Student: One arginine on the target lies among hydrophobic helix residues, with a glutamate, an aspartate and two tryptophans from the binder gathered around it. The target is a core-binding (CB) domain-containing protein from Thermoprotei, possibly just one domain of it, and the binder is a 65-residue minibinder.

Target sequence: MKELILLLAREQGGKEPVKISYRDYLNILSDIKKSTPLDLEVKKIYNAYVEKYVNELVTTRILKILKNKNIPKNTIDSEILKFLNAIIKVYTAILQGKILVSNDYRIPVKVLKNYILDQTIARELKIPQKLKKGEVVLMPLRIALPLHILGFVEVEF

Starting binder: SKRRRELRILMLEIRLFGEATKAAFEEEADDDEDEEDKEQRRYAMNLTFPLLVLWALIWYKIDSN

Computed backbone of the complex, before any changes:
């Protein structure tokens, strides 16, 4: 697990989340597999330390996102970090009284990309079928957040 | 029935998120990308879609209560 420990050290040394490419991820997994002991009792201890370091890595990365609010692109977990950040922002907004949680609560979003929805989906979800770049649309929160994560709309928290 | 309507909405949301995920990641495709870049993009897409399905399922559970 030498590669995992080196990554954790780099992560702890900076303010921005370290970019973890797909190749970096595969190299870390390969190193862990090569280093895993064959003895079952030693293997359990080894796996406990791997989990410990992974938890420290994840925790450190999440704290940086909360402080900097910058999500690195081209890392294996950029979408996960963006999803977590968005959930935390919604939670914060609920506690501030800026949004009311309900099944039909709608929030304003700015459309970032032209997109044409299936007619049945648009009708049933009561959103415009044609999302035009630059328009402000009221969307249910349950739809707005996924489209924000995918880059089709911008939710103002 | 209420349960049938809620299930229909869930299915429509999952379909929407699948189509939107595909569109978002196809837009990021580069003609010059090598095989490793394609694997990373595929990995990112395969990670993203289940998260959006989970989000939809959470709302479905809330509606059922």

How do they fit together?

Tutor: That arginine is the target's R142. It forms salt bridges with binder E13 and D63, while W55 and W59 lie against it. The binder's first helix also runs past target I121, I143 and L150, and its second reaches Y22, I76 and I80. All structures here are computed, and every binding outcome is a prediction from a modeled interface, not a measurement. We compare each variant with the baseline, the best design so far.

Student: Would A20Y+A24H+W55Y hurt how this binder sticks to the target?

Tutor: No, the prediction is no real effect. In the first helix, Y20 trades alanine's hydrogen bond to the backbone of target Y115 for packing against Y115, L131, L147 and F152. H24 leaves F152 but hydrogen-bonds to E79 and the L150 backbone. In the second helix, Y55 keeps tryptophan's contacts, suggesting that a smaller aromatic ring can serve there. The starting design remains the baseline.

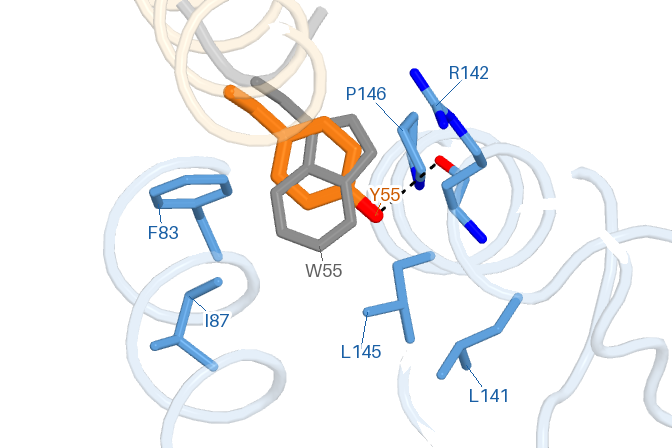
W55Y beside target F83, R142, L145 and P146, with the old side chain gray, the new one orange and target residues blue. Dashes in these pictures mark polar contacts in a single prediction; the description keeps to bonds found in a majority of the models.

Student: Does the A20E variant bind more tightly than the baseline?

Tutor: No, it is predicted to bind far less tightly, with no reliable placement on the target. Position 20 faces a largely hydrophobic patch around target Y115, L147 and F152. Since tyrosine fits in the previous variant, the likely problem is burying a charge, more than size.

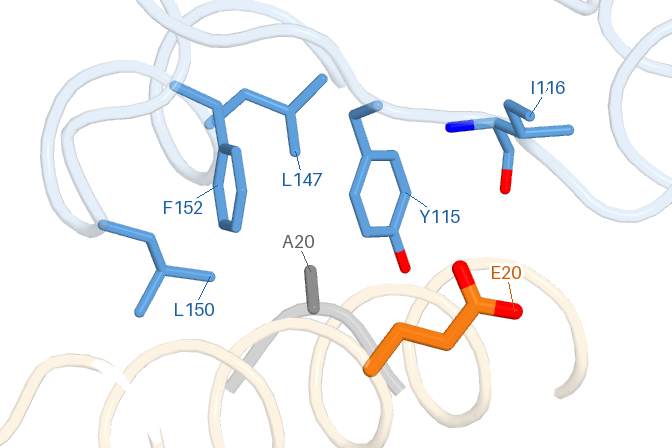
A20E overlaid on the baseline's pose, near target Y115, L147, L150 and F152.

Student: What does R8Y+E13P+T21N do to affinity?

Tutor: It greatly reduces predicted affinity, and the binding arrangement becomes uncertain. These first-helix substitutions remove the charges that pair R8 with target E124 and E13 with R142; T21 only grazes L150 to begin with. Proline also tends to disrupt helices. Any of this could contribute, so we cannot single out a cause.

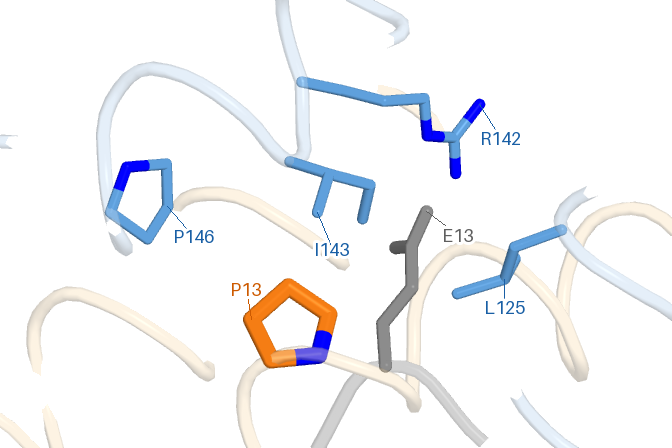
E13P overlaid on the baseline's pose, near target L125, R142, I143 and P146.

Student: How would L12E+L16F+Q40R change engagement with the target?

Tutor: It leaves modeled engagement about unchanged. F16 keeps leucine's contacts with target I121 and I143 and adds Y115, L117, D118 and L147. R40, in the second helix, gains a salt bridge with E79. But E12 gives up packing on I121 and brings a negative charge close to D118. Gains and losses may cancel, and the baseline stays.

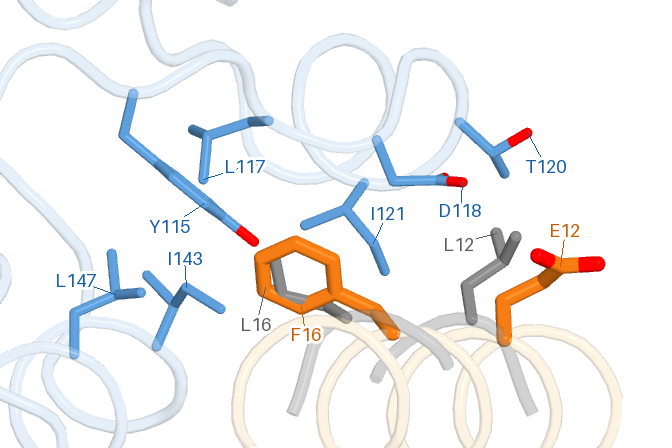
L16F and L12E among target Y115, L117, D118, T120, I121, I143 and L147.

Student: Would N46R hurt binding?

Tutor: No, probably no real effect on predicted binding. Neither side chain at this second-helix position makes lasting contact with the target, so the new charge has no partner there. Binder A20 loses its hydrogen bond to Y115 at no apparent cost.

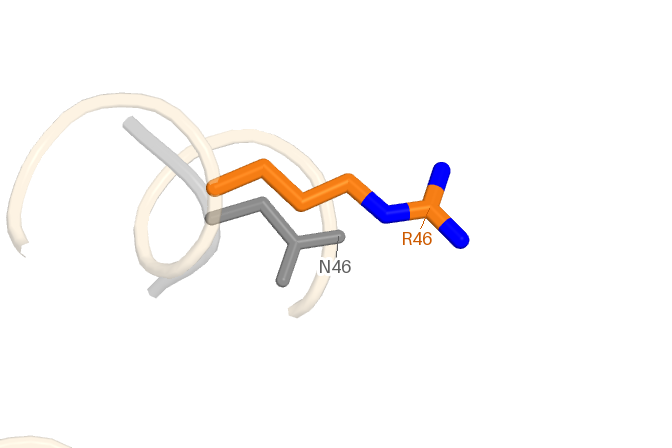
N46R, with no target residue close enough to draw.

Student: Does the E36D variant bind more tightly?

Tutor: No, it is expected to bind about as tightly. Early in the second helix, the shorter aspartate loses glutamate's packing against target R23 but keeps the salt bridge. Either acid seems adequate, and the baseline is still the starting design.

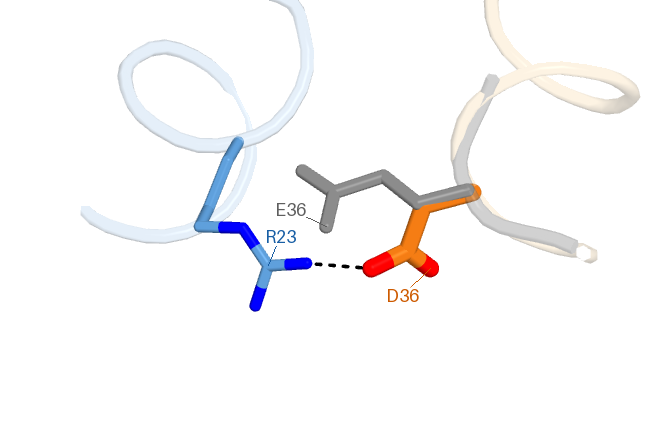
E36D beside target R23.

Student: What does D34G+E36D+Y43F do to affinity?

Tutor: It raises predicted affinity, and this becomes the baseline. Loop position 34 has no stable target contact before or after, D36 still pairs with R23, and F43 lies against Y22, Y25 and I76 just as tyrosine does. Elsewhere, binder Q40 gains hydrogen bonds to the backbones of Y22 and N74, and L51 reaches F83.

Since E36D alone is neutral, the other substitutions probably matter. Glycine may relax the loop, or dropping the hydroxyl may suit a hydrophobic patch, but no variant separates them.

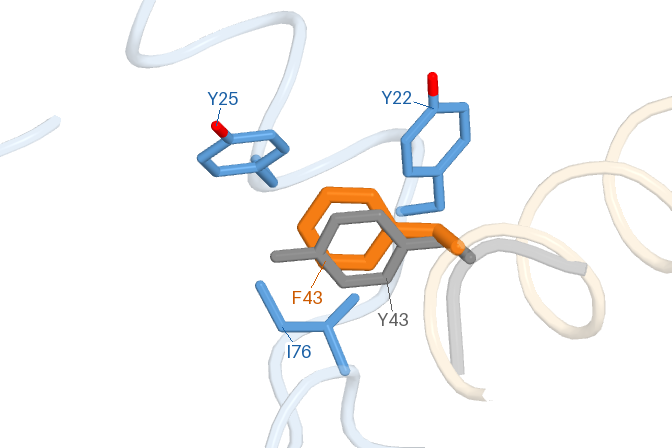
Y43F against target Y22, Y25 and I76.

Student: How would F17L+A23L+Y60A change engagement?

Tutor: It weakens engagement in the prediction, so we keep the baseline. In the first helix, L17 holds on to target P146 but loses phenylalanine's contact with I143, while L23 gains packing on Y115 and F152. Position 60, in the second helix, is marginal either way. The salt bridges from binder R8 to E124 and D63 to R142 also disappear. Those losses may outweigh the new packing, though no single substitution can be blamed.

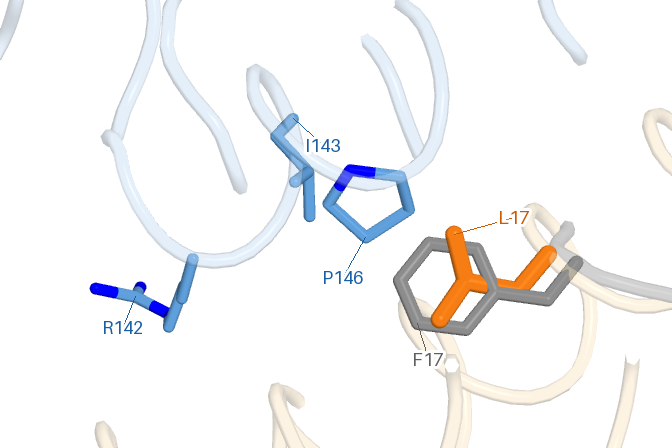
F17L near target R142, I143 and P146.

Student: Would E27Y hurt binding?

Tutor: No, the model shows little effect, and it is not carried forward. Late in the first helix, tyrosine gives up the salt bridge with target K113 but still rests against that residue, reaches F152 and hydrogen-bonds to the N114 backbone. It looks like an even trade.

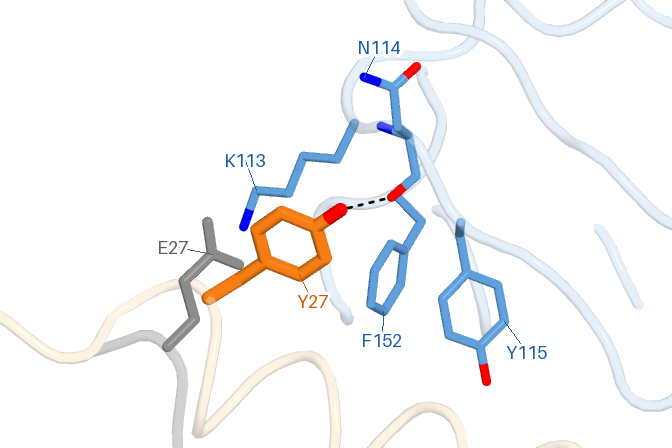
E27Y near target K113, N114, Y115 and F152.

Student: Does the I9P+T21I+L52F variant bind more tightly?

Tutor: No, it is predicted to bind less tightly, and we set it aside. Position 9 hardly meets the target either way, but proline may distort the first helix. I21 makes fuller contact with target L150, and F52, in the second helix, meets the same P146, I149 and L150 as leucine. Binder R8 now approaches the like-charged R123, and D63 loses its salt bridge with R142. The individual effects remain unresolved.

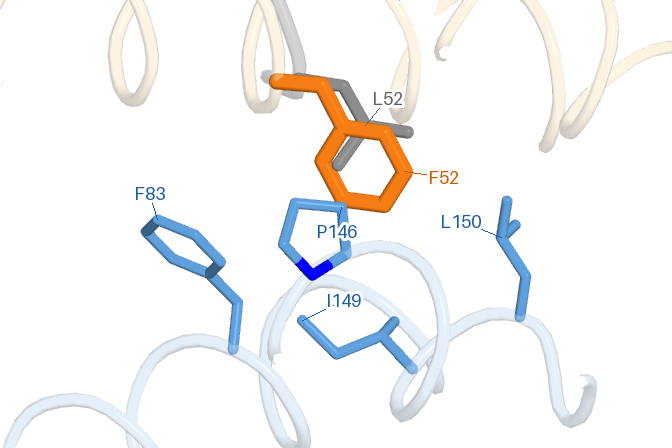
L52F near target F83, P146, I149 and L150.

Student: What does E6A do to affinity?

Tutor: It raises computed affinity, giving a new baseline. Neither residue at this first-helix position stays in contact with the target, and the only new contact is far away, between binder W55 and target I87. Alanine favors helices and may steady this one, but the contacts do not really explain the gain.

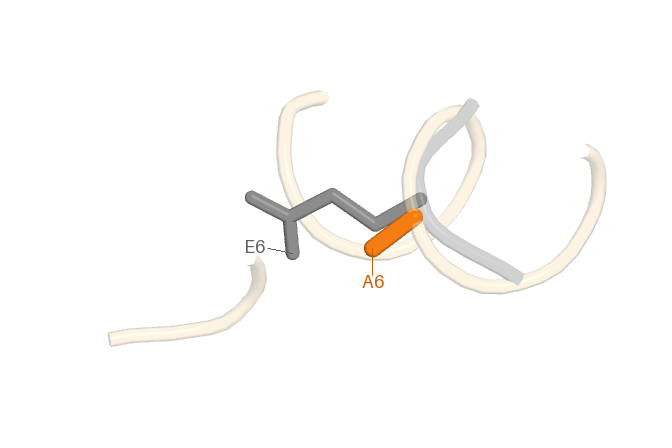
E6A, with no target residue close enough to draw.

Student: How would E13M change engagement?

Tutor: It sharply weakens predicted engagement, leaving no dependable bound arrangement. Binder E13 pairs with target R142 and lies against I143. Methionine is hydrophobic and comfortable in a helix, but cannot form that salt bridge. This substitution stands alone, so the charge pair appears central, which also fits the earlier variant containing E13P.

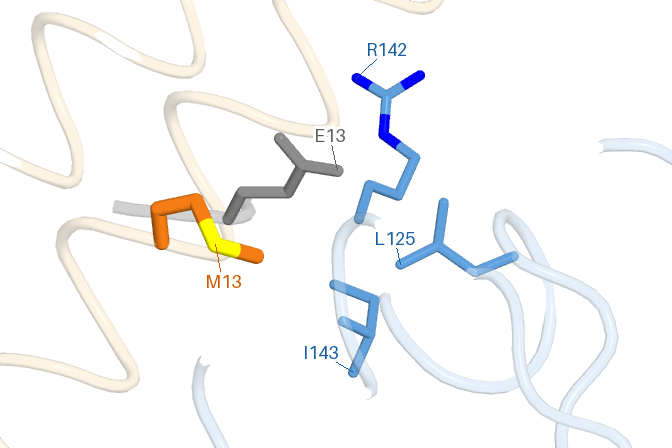
E13M overlaid on the baseline's pose, near target L125, R142 and I143.

Student: Would E27H hurt binding?

Tutor: No, likely no real effect, according to the model. Histidine loses the salt bridge and only brushes target K113. Together with E27Y, this suggests that the pairing contributes little. The baseline keeps E27.

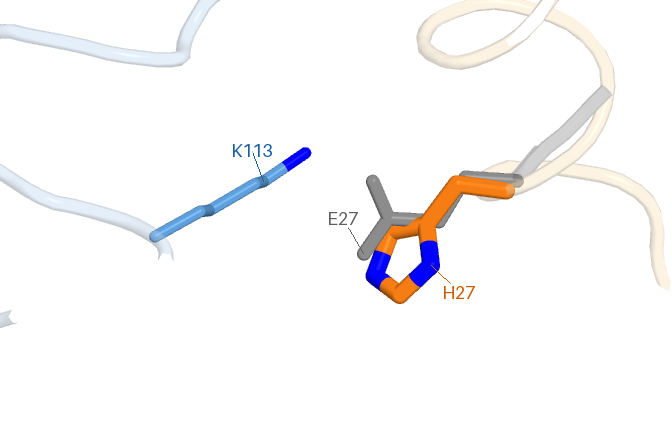
E27H beside target K113.

Student: Does the A44R variant bind more tightly?

Tutor: Yes, it is predicted to bind more tightly, and it becomes the baseline. Alanine at this second-helix position scarcely reaches target I76 and E79. Arginine lays its long chain against I76 and forms a salt bridge with E79, plausibly suiting a spot where hydrophobic surface adjoins an acid. Binder Q40 also gains a hydrogen bond to N74.

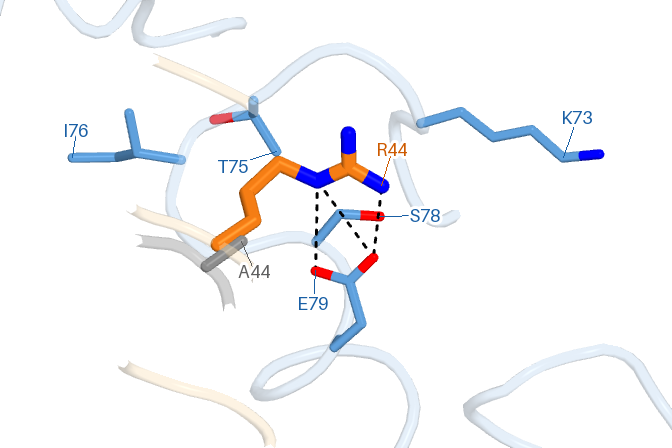
A44R near target K73, T75, I76, S78 and E79.

Student: What does R15G do to affinity?

Tutor: It leaves predicted affinity about where it is. Although R15, in the first helix, pairs with target D118 in the starting design, it makes only glancing contact in this baseline. Glycine makes no steady contact, so there seems little to lose. R15 stays.

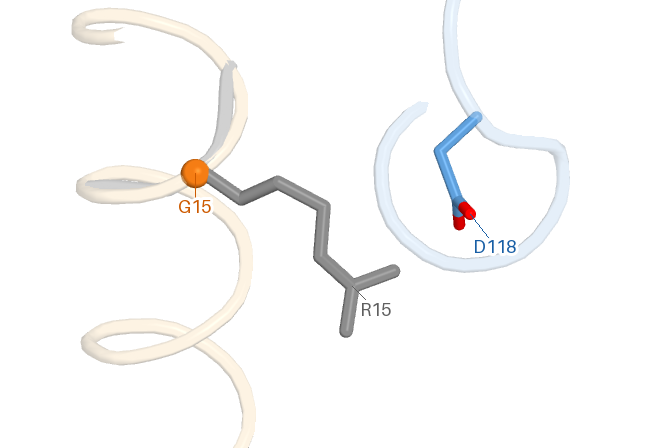
R15G near target D118.

Student: How would Q40Y+R44A+L52F change engagement?

Tutor: It greatly weakens modeled engagement. Y40 still lies against target Y22 and I76 but lacks glutamine's hydrogen bonds to N74 and the Y22 backbone. A44 gives up the I76 packing and E79 salt bridge, undoing an earlier gain. F52 keeps leucine's partners. Losing these neighboring polar contacts is a plausible cause, although L52F appears in another weaker variant and could contribute.

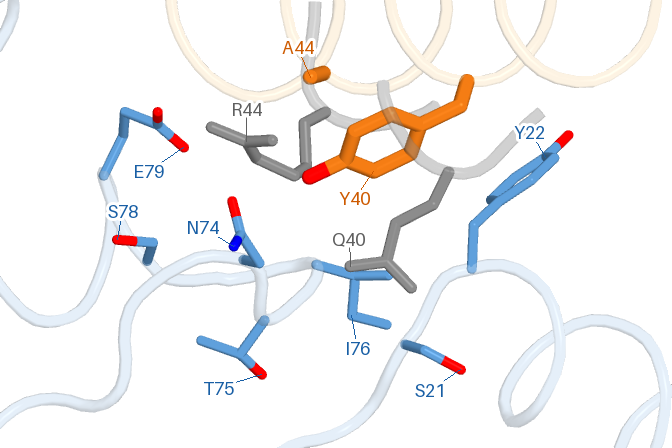
Q40Y and R44A near target S21, Y22, N74, T75, I76, S78 and E79.

Student: Which design is best overall?

Tutor: The one carrying E6A+D34G+E36D+Y43F+A44R. It is predicted to bind far better than the starting design, with a confidently modeled interface.

Final binder: SKRRRALRILMLEIRLFGEATKAAFEEEADDDEGEDDKEQRRFRMNLTFPLLVLWALIWYKIDSN

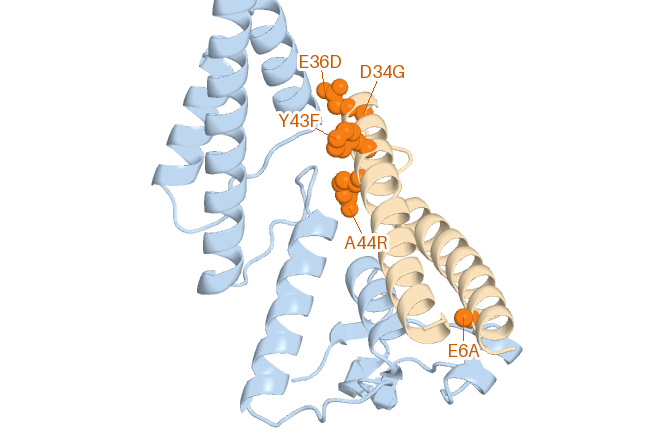
The final complex, with the target pale blue, the binder pale orange and side chains that differ from the start as orange spheres.

Student: So what does this target want from a binder?

Tutor: The predictions favor glutamate at binder position 13, facing target R142, and arginine at 44, spanning I76 and E79. These have the clearest support from single substitutions. Alanine at 6 also helps, for less clear reasons.

Around those anchors, the favored design is hydrophobic. Binder L12, L16 and F17 cover the target's I121 and I143 region, F43 meets Y22, Y25 and I76, L47 and L51 cover I80, and L52 and W55 flank P146. Glutamine at 40 supplies hydrogen bonds, and either acid at 36 pairs with R23. Binder D63 also pairs with R142, a link missing in some weaker variants, though never tested alone. Positions 15, 27 and 46 tolerate the substitutions tried.

The predictions argue against an acid at 20, removing the charge at 13, or stripping the polar contacts from 40 and 44 together. Proline in the first helix and phenylalanine at 52 also deserve caution, although both appear only alongside other substitutions.